A binder for this site on the phage-derived Gp49-like protein has a mixed surface to satisfy. Helices and strands present greasy side chains that favor burial, interspersed with amides and charges that need polar partners or water. The binder here is a nanobody, with residues numbered sequentially along each chain and not by an antibody scheme.

Target sequence: MKREIIAYKGYFKEFFENLDAGTQDKILYVLMLLQTQDRIPLKFMRLIEEGLYELRIEYQSNIYRIFFCFDEGRIVILFNGFQKKTEKHQRKKLIKQRY

Starting nanobody: QVQLVESGGGLVQAGGSLTLSCVASGRLNSNYTMGWFRQAPGKEREFVAAIVRALGVTNYADSVKGRFTISRDDAKNTVYLQMNSLKPEETAVYYCAARDNIGRLRRAPEADYWGQGTQVTVSS

In silico complex, binder last:
């Protein structure tokens, strides 16, 4: 194990438990890579602004975005969003993130 | 090395409730997944429920959704399975299982550790 992962309040739990089993399994797989791998592939992860990162997970026709920060070497999952592979959904998601 | 000890099994009438407990001891990281599997006579172990401890996220087999609830007490290193509205076909040995990471725990080979099991018998 290379990193601990925790969640801020219940936001991730609420999001996760409304997903189908296949999507749940994919998200847990990517989180397991974050926990266990020395280097995280950049295709899953990008810096949004100082201290705020986005984990991008594609499954079927959907894009799932999980936002996190580091706190004392731990990954803290902050919040998440759903986005279909369209420009409209990407813009709507970015607008929600700002609020 | 990790040890898992189940308790709370027993005999209950159909429609009744039981709470199972699983106490983990030994070295587990904070991001482990714990869960429950069950095995009826002549069948393979089947998934019942799992909880990713650090995230609090849970998942359930379709057959138990809405009737069973998995929960945790981190101070006691204990996971609970509240079983309500029990049916006779849920008679089985219930096994606690743990995976020493945040990955899914849905199939038996994904478990790193197993308890010895506790018998649950649901009578008509």
């Amino acid at each position: 194990m290379k990193r601990e992962i925790i969640a801020y309040k219940g936001y991730f739990k609420e999001f996760f438990e409304n997903l189908d089993a296949g999507t749940q399994d994919k998200i847990l797989y990517v989180l397991m890579l974050l926990q266990t791998q020395d280097r995280i592939p950049l295709k899953f992860m990008r810096l949004i602004e100082e201290g705020l990162y986005e984990l991008r997970i594609e499954y079927q026709s959907n894009i799932y975005r999980i936002f996190f920060c580091f706190d004392e070497g731990r990954i803290v999952i902050l919040f998440n969003g759903f986005q279909k592979k369209t420009e409209k959904h990407q813009r709507k998601k970015l607008i929600k993130q700002r609020y | 090395q990790v040890q898992l000890v189940e308790s709370g099994g027993g005999l209950v009438q159909a429609g009744g409730s039981l709470t199972l407990s699983c106490v983990a001891s030994g070295r587990l990281n904070s991001n482990y997944t714990m869960g429950w599997f069950r095995q009826a006579p002549g069948k393979e172990r089947e998934f019942v429920a799992a909880i990713v401890r650090a995230l609090g996220v849970t998942n359930y087999a379709d057959s138990v959704k809405g009737r069973f609830t998995i929960s945790r007490d981190d101070a006691k290193n204990t996971v609970y399975l509240q079983m309500n509205s029990l049916k006779p076909e849920e008679t089985a040995v219930y096994y606690c299982a743990a995976r020493d990471n945040i990955g899914r725990l849905r199939r038996a080979p994904e478990a790193d550790y197993w308890g010895q099991g506790t018998q649950v018998t649901v009578s008509s």

All structures are computed, and every verdict on binding is a prediction from a modelled interface, not a measurement. Each variant is compared with the baseline, the best design so far, beginning with the starting nanobody.

## Variant 1: an amide in CDR3

N101T comes out level in the prediction. Threonine rests against the target's M32 just as asparagine does, suggesting that this contact does not need the amide. The baseline stays.

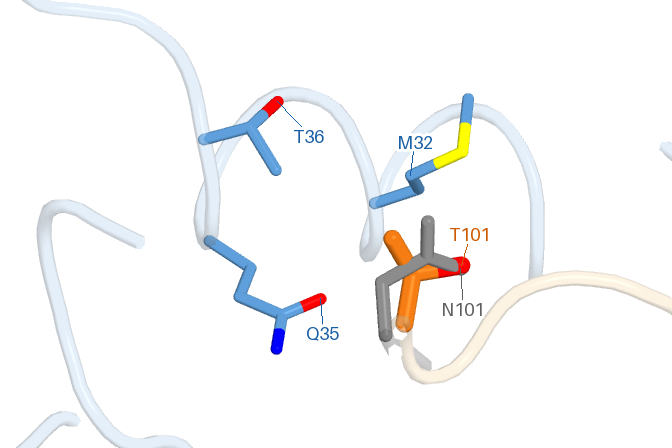
N101T beside the target's M32, Q35 and T36, with the old side chain gray, the new one orange and target residues blue. In every panel, a dashed line is a polar contact in that particular model; the description keeps to bonds found in a majority of the models.

## Variant 2: the CDR3 arginines

R104I/R106D falls far behind in the prediction and is dropped. Both arginines form salt bridges with the target's D25 in the baseline, while the variant has no reliable placement. Removing both positive charges and bringing an acid near D25 could explain this, though neither substitution is isolated.

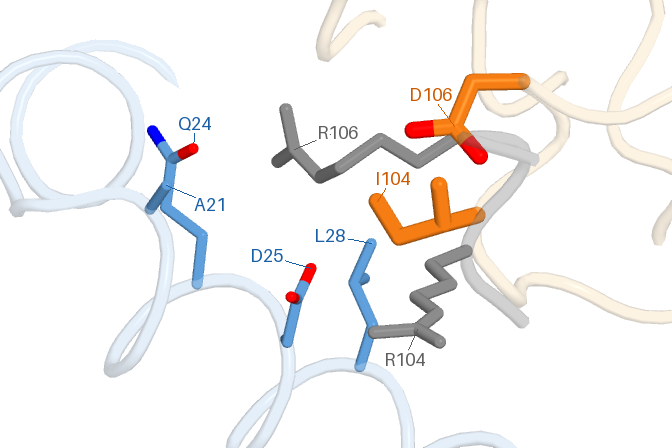
R104I/R106D with the target's A21, Q24, D25 and L28.

## Variant 3: positions 30 and 106

S30N/R106E is about as likely to bind as the baseline, by the model, and is not kept. The binder loses S30's hydrogen bond to target E4, R106's salt bridge to target D25, and some packing elsewhere. These links appear dispensable here, perhaps because R104 remains to pair with D25.

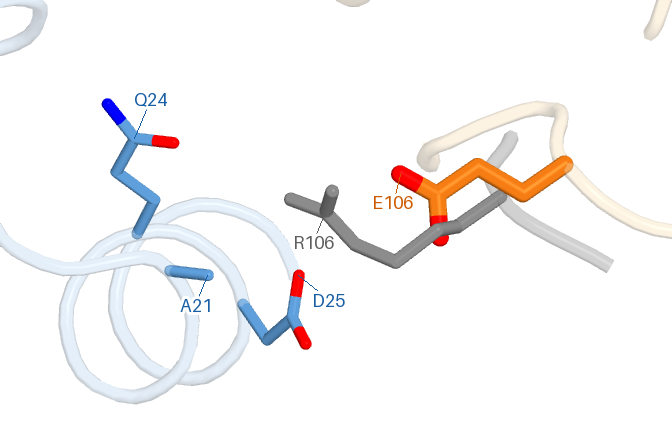
R106E near the target's A21, Q24 and D25.

## Variant 4: aspartate in CDR2

L55D is far less likely to bind, by the model, and is discarded. Leucine nestles against the target's I5, I6, A7 and F12; with aspartate, the complex cannot be modelled with confidence. A carboxylate would probably give up water in this hydrophobic patch for little return.

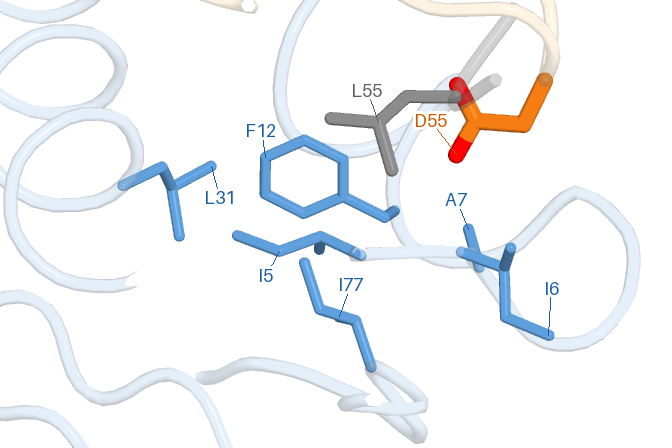
L55D laid onto the baseline pose, with the target's I5, I6, A7 and F12.

## Variant 5: position 54

With A54L, the prediction is a tie, so alanine stays. It only grazes the target's I5, I6 and A7, whereas leucine presses against I5 and the pose shifts. Gains and losses may cancel: binder L55, for example, reaches target F16 but leaves I6.

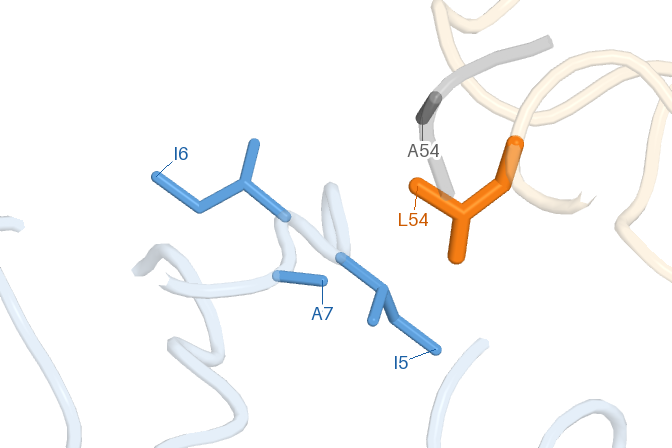
A54L beside the target's I5, I6 and A7.

## Variant 6: tyrosine in CDR2

L55Y comes out far behind in the prediction and is set aside. Leucine's fit against the target's strand and F12 gives way to an uncertain pose. Tyrosine has ample nonpolar surface, so its bulk, flat shape or hydroxyl may be the obstacle.

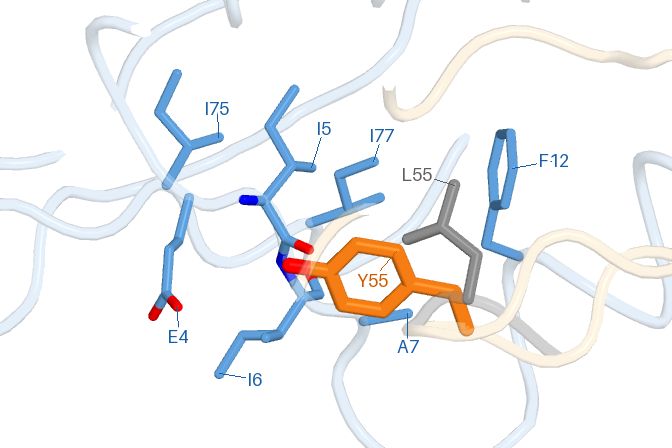
L55Y superimposed on the baseline pose, with the target's I5, I6, A7 and F12.

## Variant 7: two aliphatic residues

By the model, L55H/I102A is much less likely to bind, leaving the baseline unchanged. No dependable pose emerges. Histidine puts a polar ring in leucine's place, while alanine removes most of the side chain that lies against the target's I5, L31, M32 and Q35. Either could be responsible.

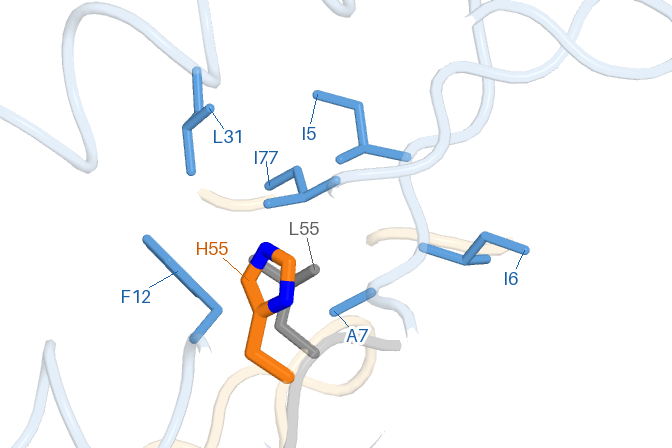
L55H among the target's I5, I6, A7 and F12.

## Variant 8: positions 30 and 102

S30K/I102Y finishes behind in the prediction and is not adopted. It replaces the serine bonded to target E4 and the isoleucine against target I5, L31 and M32, leaving the binding mode unresolved. Since position 30 tolerates asparagine, crowding by tyrosine is plausible, but lysine cannot be cleared.

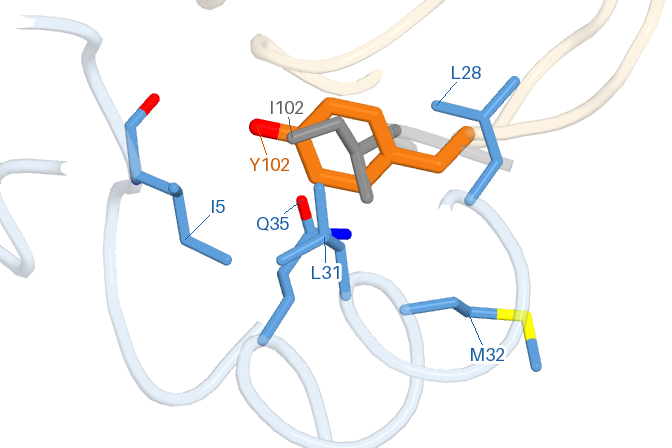
I102Y with the target's I5, L28, L31, M32 and Q35.

## Variant 9: removing and adding a side chain

The prediction puts L55G/G103D far behind, so it is dropped. Glycine offers no side chain to the target's I5, I6, A7 and F12, and aspartate adds charge where G103 skims target L28 and M32. The model finds no convincing pose, and the effects cannot be separated here.

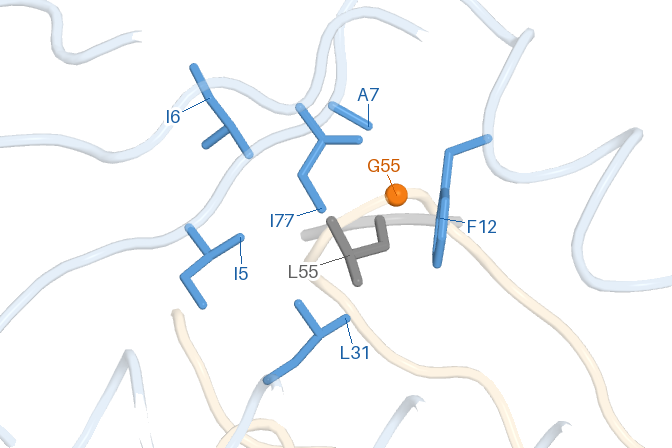
L55G laid onto the baseline pose, with the target's I5, I6, A7 and F12.

## Variant 10: positions 30 and 106 again

S30N/R106D draws level in the prediction, and the baseline holds. The new residues keep no lasting contact, giving up the links to target E4 and D25. Because D106 is tolerated here, variant 2's drop probably involves I104 or the loss of both arginines together.

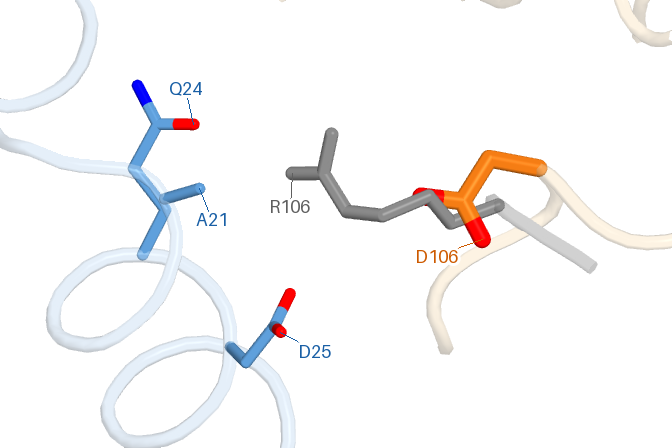
R106D near the target's A21, Q24 and D25.

## Variant 11: lysine at 58

T58K is neither more nor less likely to bind, by the model, and is not retained. Threonine hydrogen-bonds to the target's E17 through both backbone and side chain. Lysine keeps only the backbone bond and forms no salt bridge, so a nearby opposite charge does not guarantee pairing.

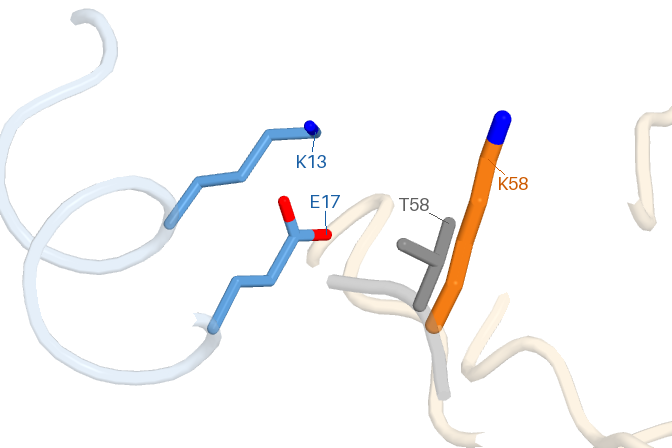
T58K beside the target's K13 and E17.

## Variant 12: two acids in CDR3

N101D/G103D comes out even with the baseline in the prediction and is left behind. Both aspartates lie against target M32, and in a shifted pose binder D100 gains a salt bridge to target K2 while other contacts lapse. This tolerance of D103 points toward L55G as the likelier problem in variant 9.

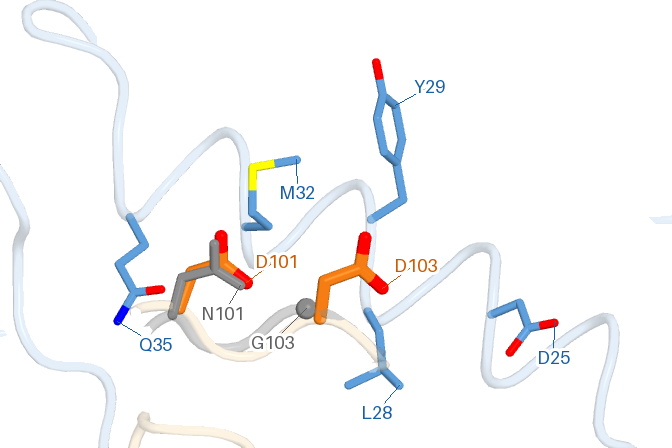
N101D/G103D with the target's L28, M32 and Q35.

## Variant 13: aspartate in CDR1

For N31D, the predicted standing is essentially unchanged, and asparagine stays. Aspartate preserves the hydrogen bond to target Q35, but loses the one to the backbone of target I5 and sits near the like-charged E4. The absence of a clear penalty suggests this position contributes little.

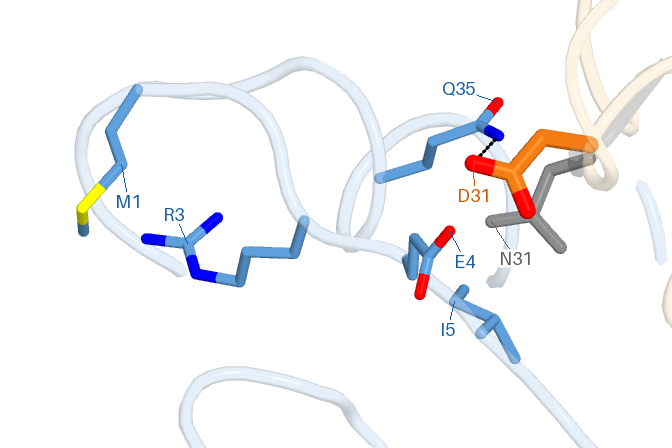
N31D near the target's E4, I5 and Q35.

## Variant 14: arginine at 58

T58R also ties in the prediction, so the baseline remains. Arginine keeps the backbone bond to target E17 and adds a salt bridge, but approaches the positive target K13, which loses its bond to binder G56. These effects may offset each other.

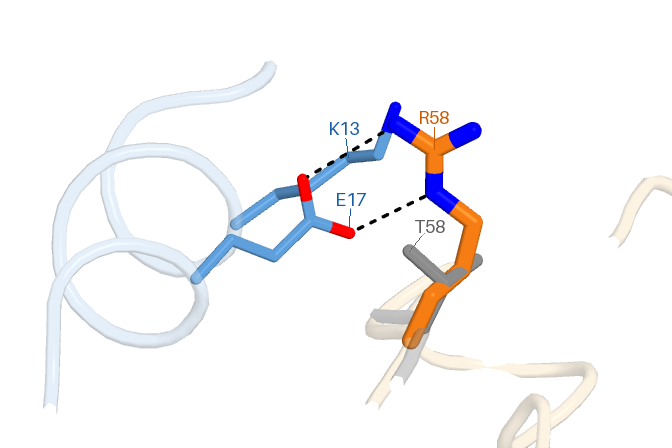
T58R with the target's K13 and E17.

## Variant 15: positions 31 and 102

N31Y/I102Q is less likely to bind, by the model, and is passed over. Both original residues touch the target's I5 and Q35, whereas the variant's placement is uncertain. Polar glutamine may poorly replace isoleucine on this greasy surface, though the bulky tyrosine could contribute.

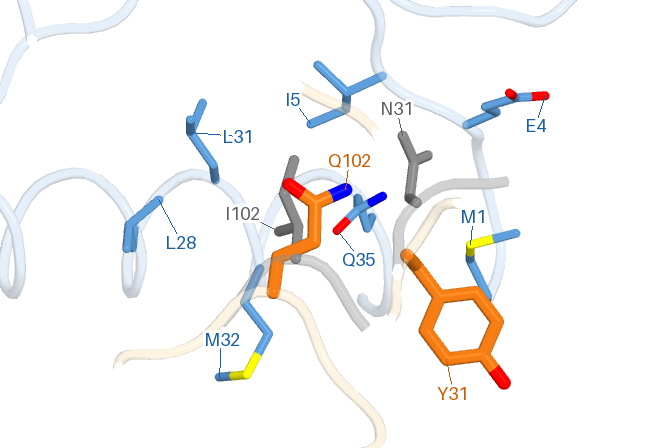
N31Y/I102Q with the target's E4, I5, L31, M32 and Q35.

## Variant 16: positions 56 and 108

G56D/A108P comes out ahead in the prediction and becomes the baseline. D56 retains glycine's backbone hydrogen bond to target K13, position 108 makes no lasting contact before or after, and binder L55 loses target I6. The contacts do not explain the gain. Attraction to K13 or stiffening of CDR3 by proline is possible, but neither is isolated.

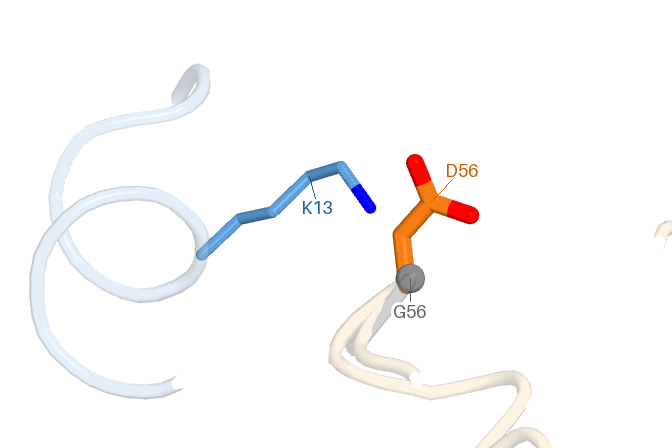
G56D beside the target's K13.

## Variant 17: position 104

R104G is more likely to bind, by the model, and joins D56 and P108 in the baseline. The salt bridge from position 104 to target D25 disappears, and glycine merely brushes target L28. Binder R106, however, gains a hydrogen bond to target Q24. Glycine may let the loop settle in a way that the branched isoleucine of variant 2 would not.

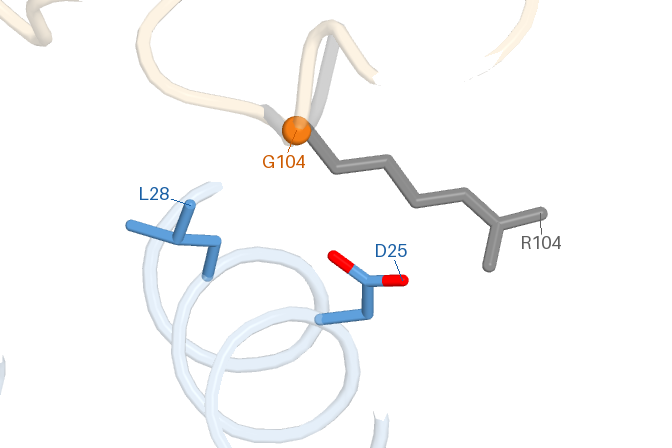
R104G near the target's D25 and L28.

## Variant 18: positions 31 and 54

N31M/A54Q moves ahead in the prediction and is kept. In this baseline N31 only brushes target Q35, and methionine makes no persistent contact. Q54, like alanine, just skims the target's strand. The gains appear next door: binder Y32 meets target M1, and binder L55 settles against target I5 and I6. An indirect improvement in fit is plausible, with neither substitution credited alone.

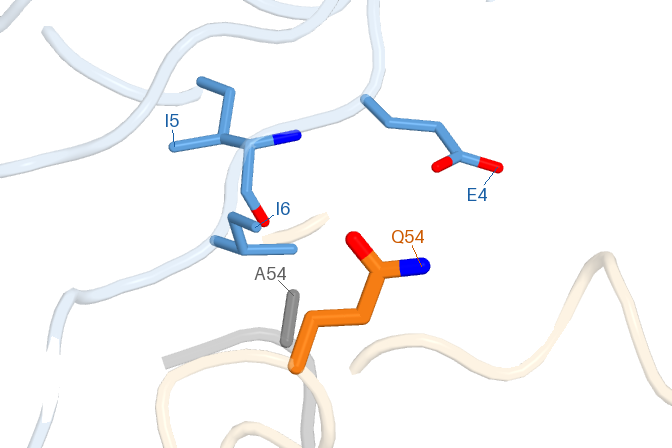
A54Q beside the target's E4, I5 and I6.

## What the target wants

The best design carries N31M/A54Q/G56D/R104G/A108P. It comes out far ahead of the start in the prediction, with a moderately confident interface.

Final nanobody: QVQLVESGGGLVQAGGSLTLSCVASGRLNSMYTMGWFRQAPGKEREFVAAIVRQLDVTNYADSVKGRFTISRDDAKNTVYLQMNSLKPEETAVYYCAARDNIGGLRRPPEADYWGQGTQVTVSS

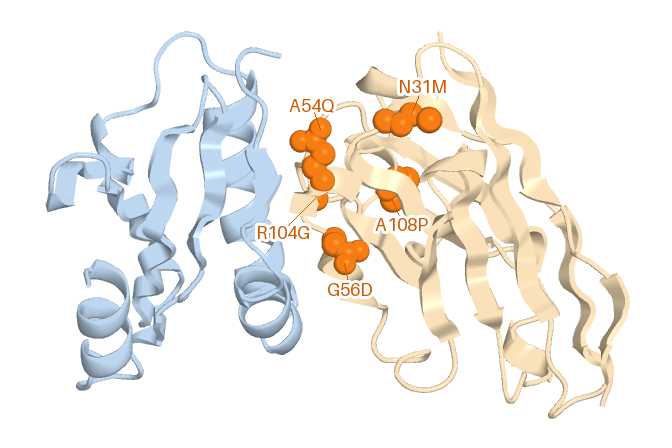
The final complex, with the target pale blue, the binder pale orange and side chains that differ from the start as orange spheres.

The predictions favor branched aliphatic side chains at two binder positions: L55 against the target's I5, I6 and F12, and I102 against its I5, L31 and Q35. Every variant replacing either falls behind, although I102 is never changed alone. Binder V52 and V57, both untested, extend this nonpolar surface to target L28, F12 and F16.

Around that core, the favored design makes backbone hydrogen bonds from positions 56, 58 and 102 to the target's K13, E17 and Q35. It also keeps one arginine, R106, for target Q24 and D25, with glycine at 104. Binder positions 30, 31, 54, 58 and 101 allow some variety, and extra salt bridges do not reliably help.

The predictions argue against an acid, a ring or a missing side chain at 55 and, more tentatively, against shrinking, enlarging or adding polarity at 102, or removing both arginines that face target D25.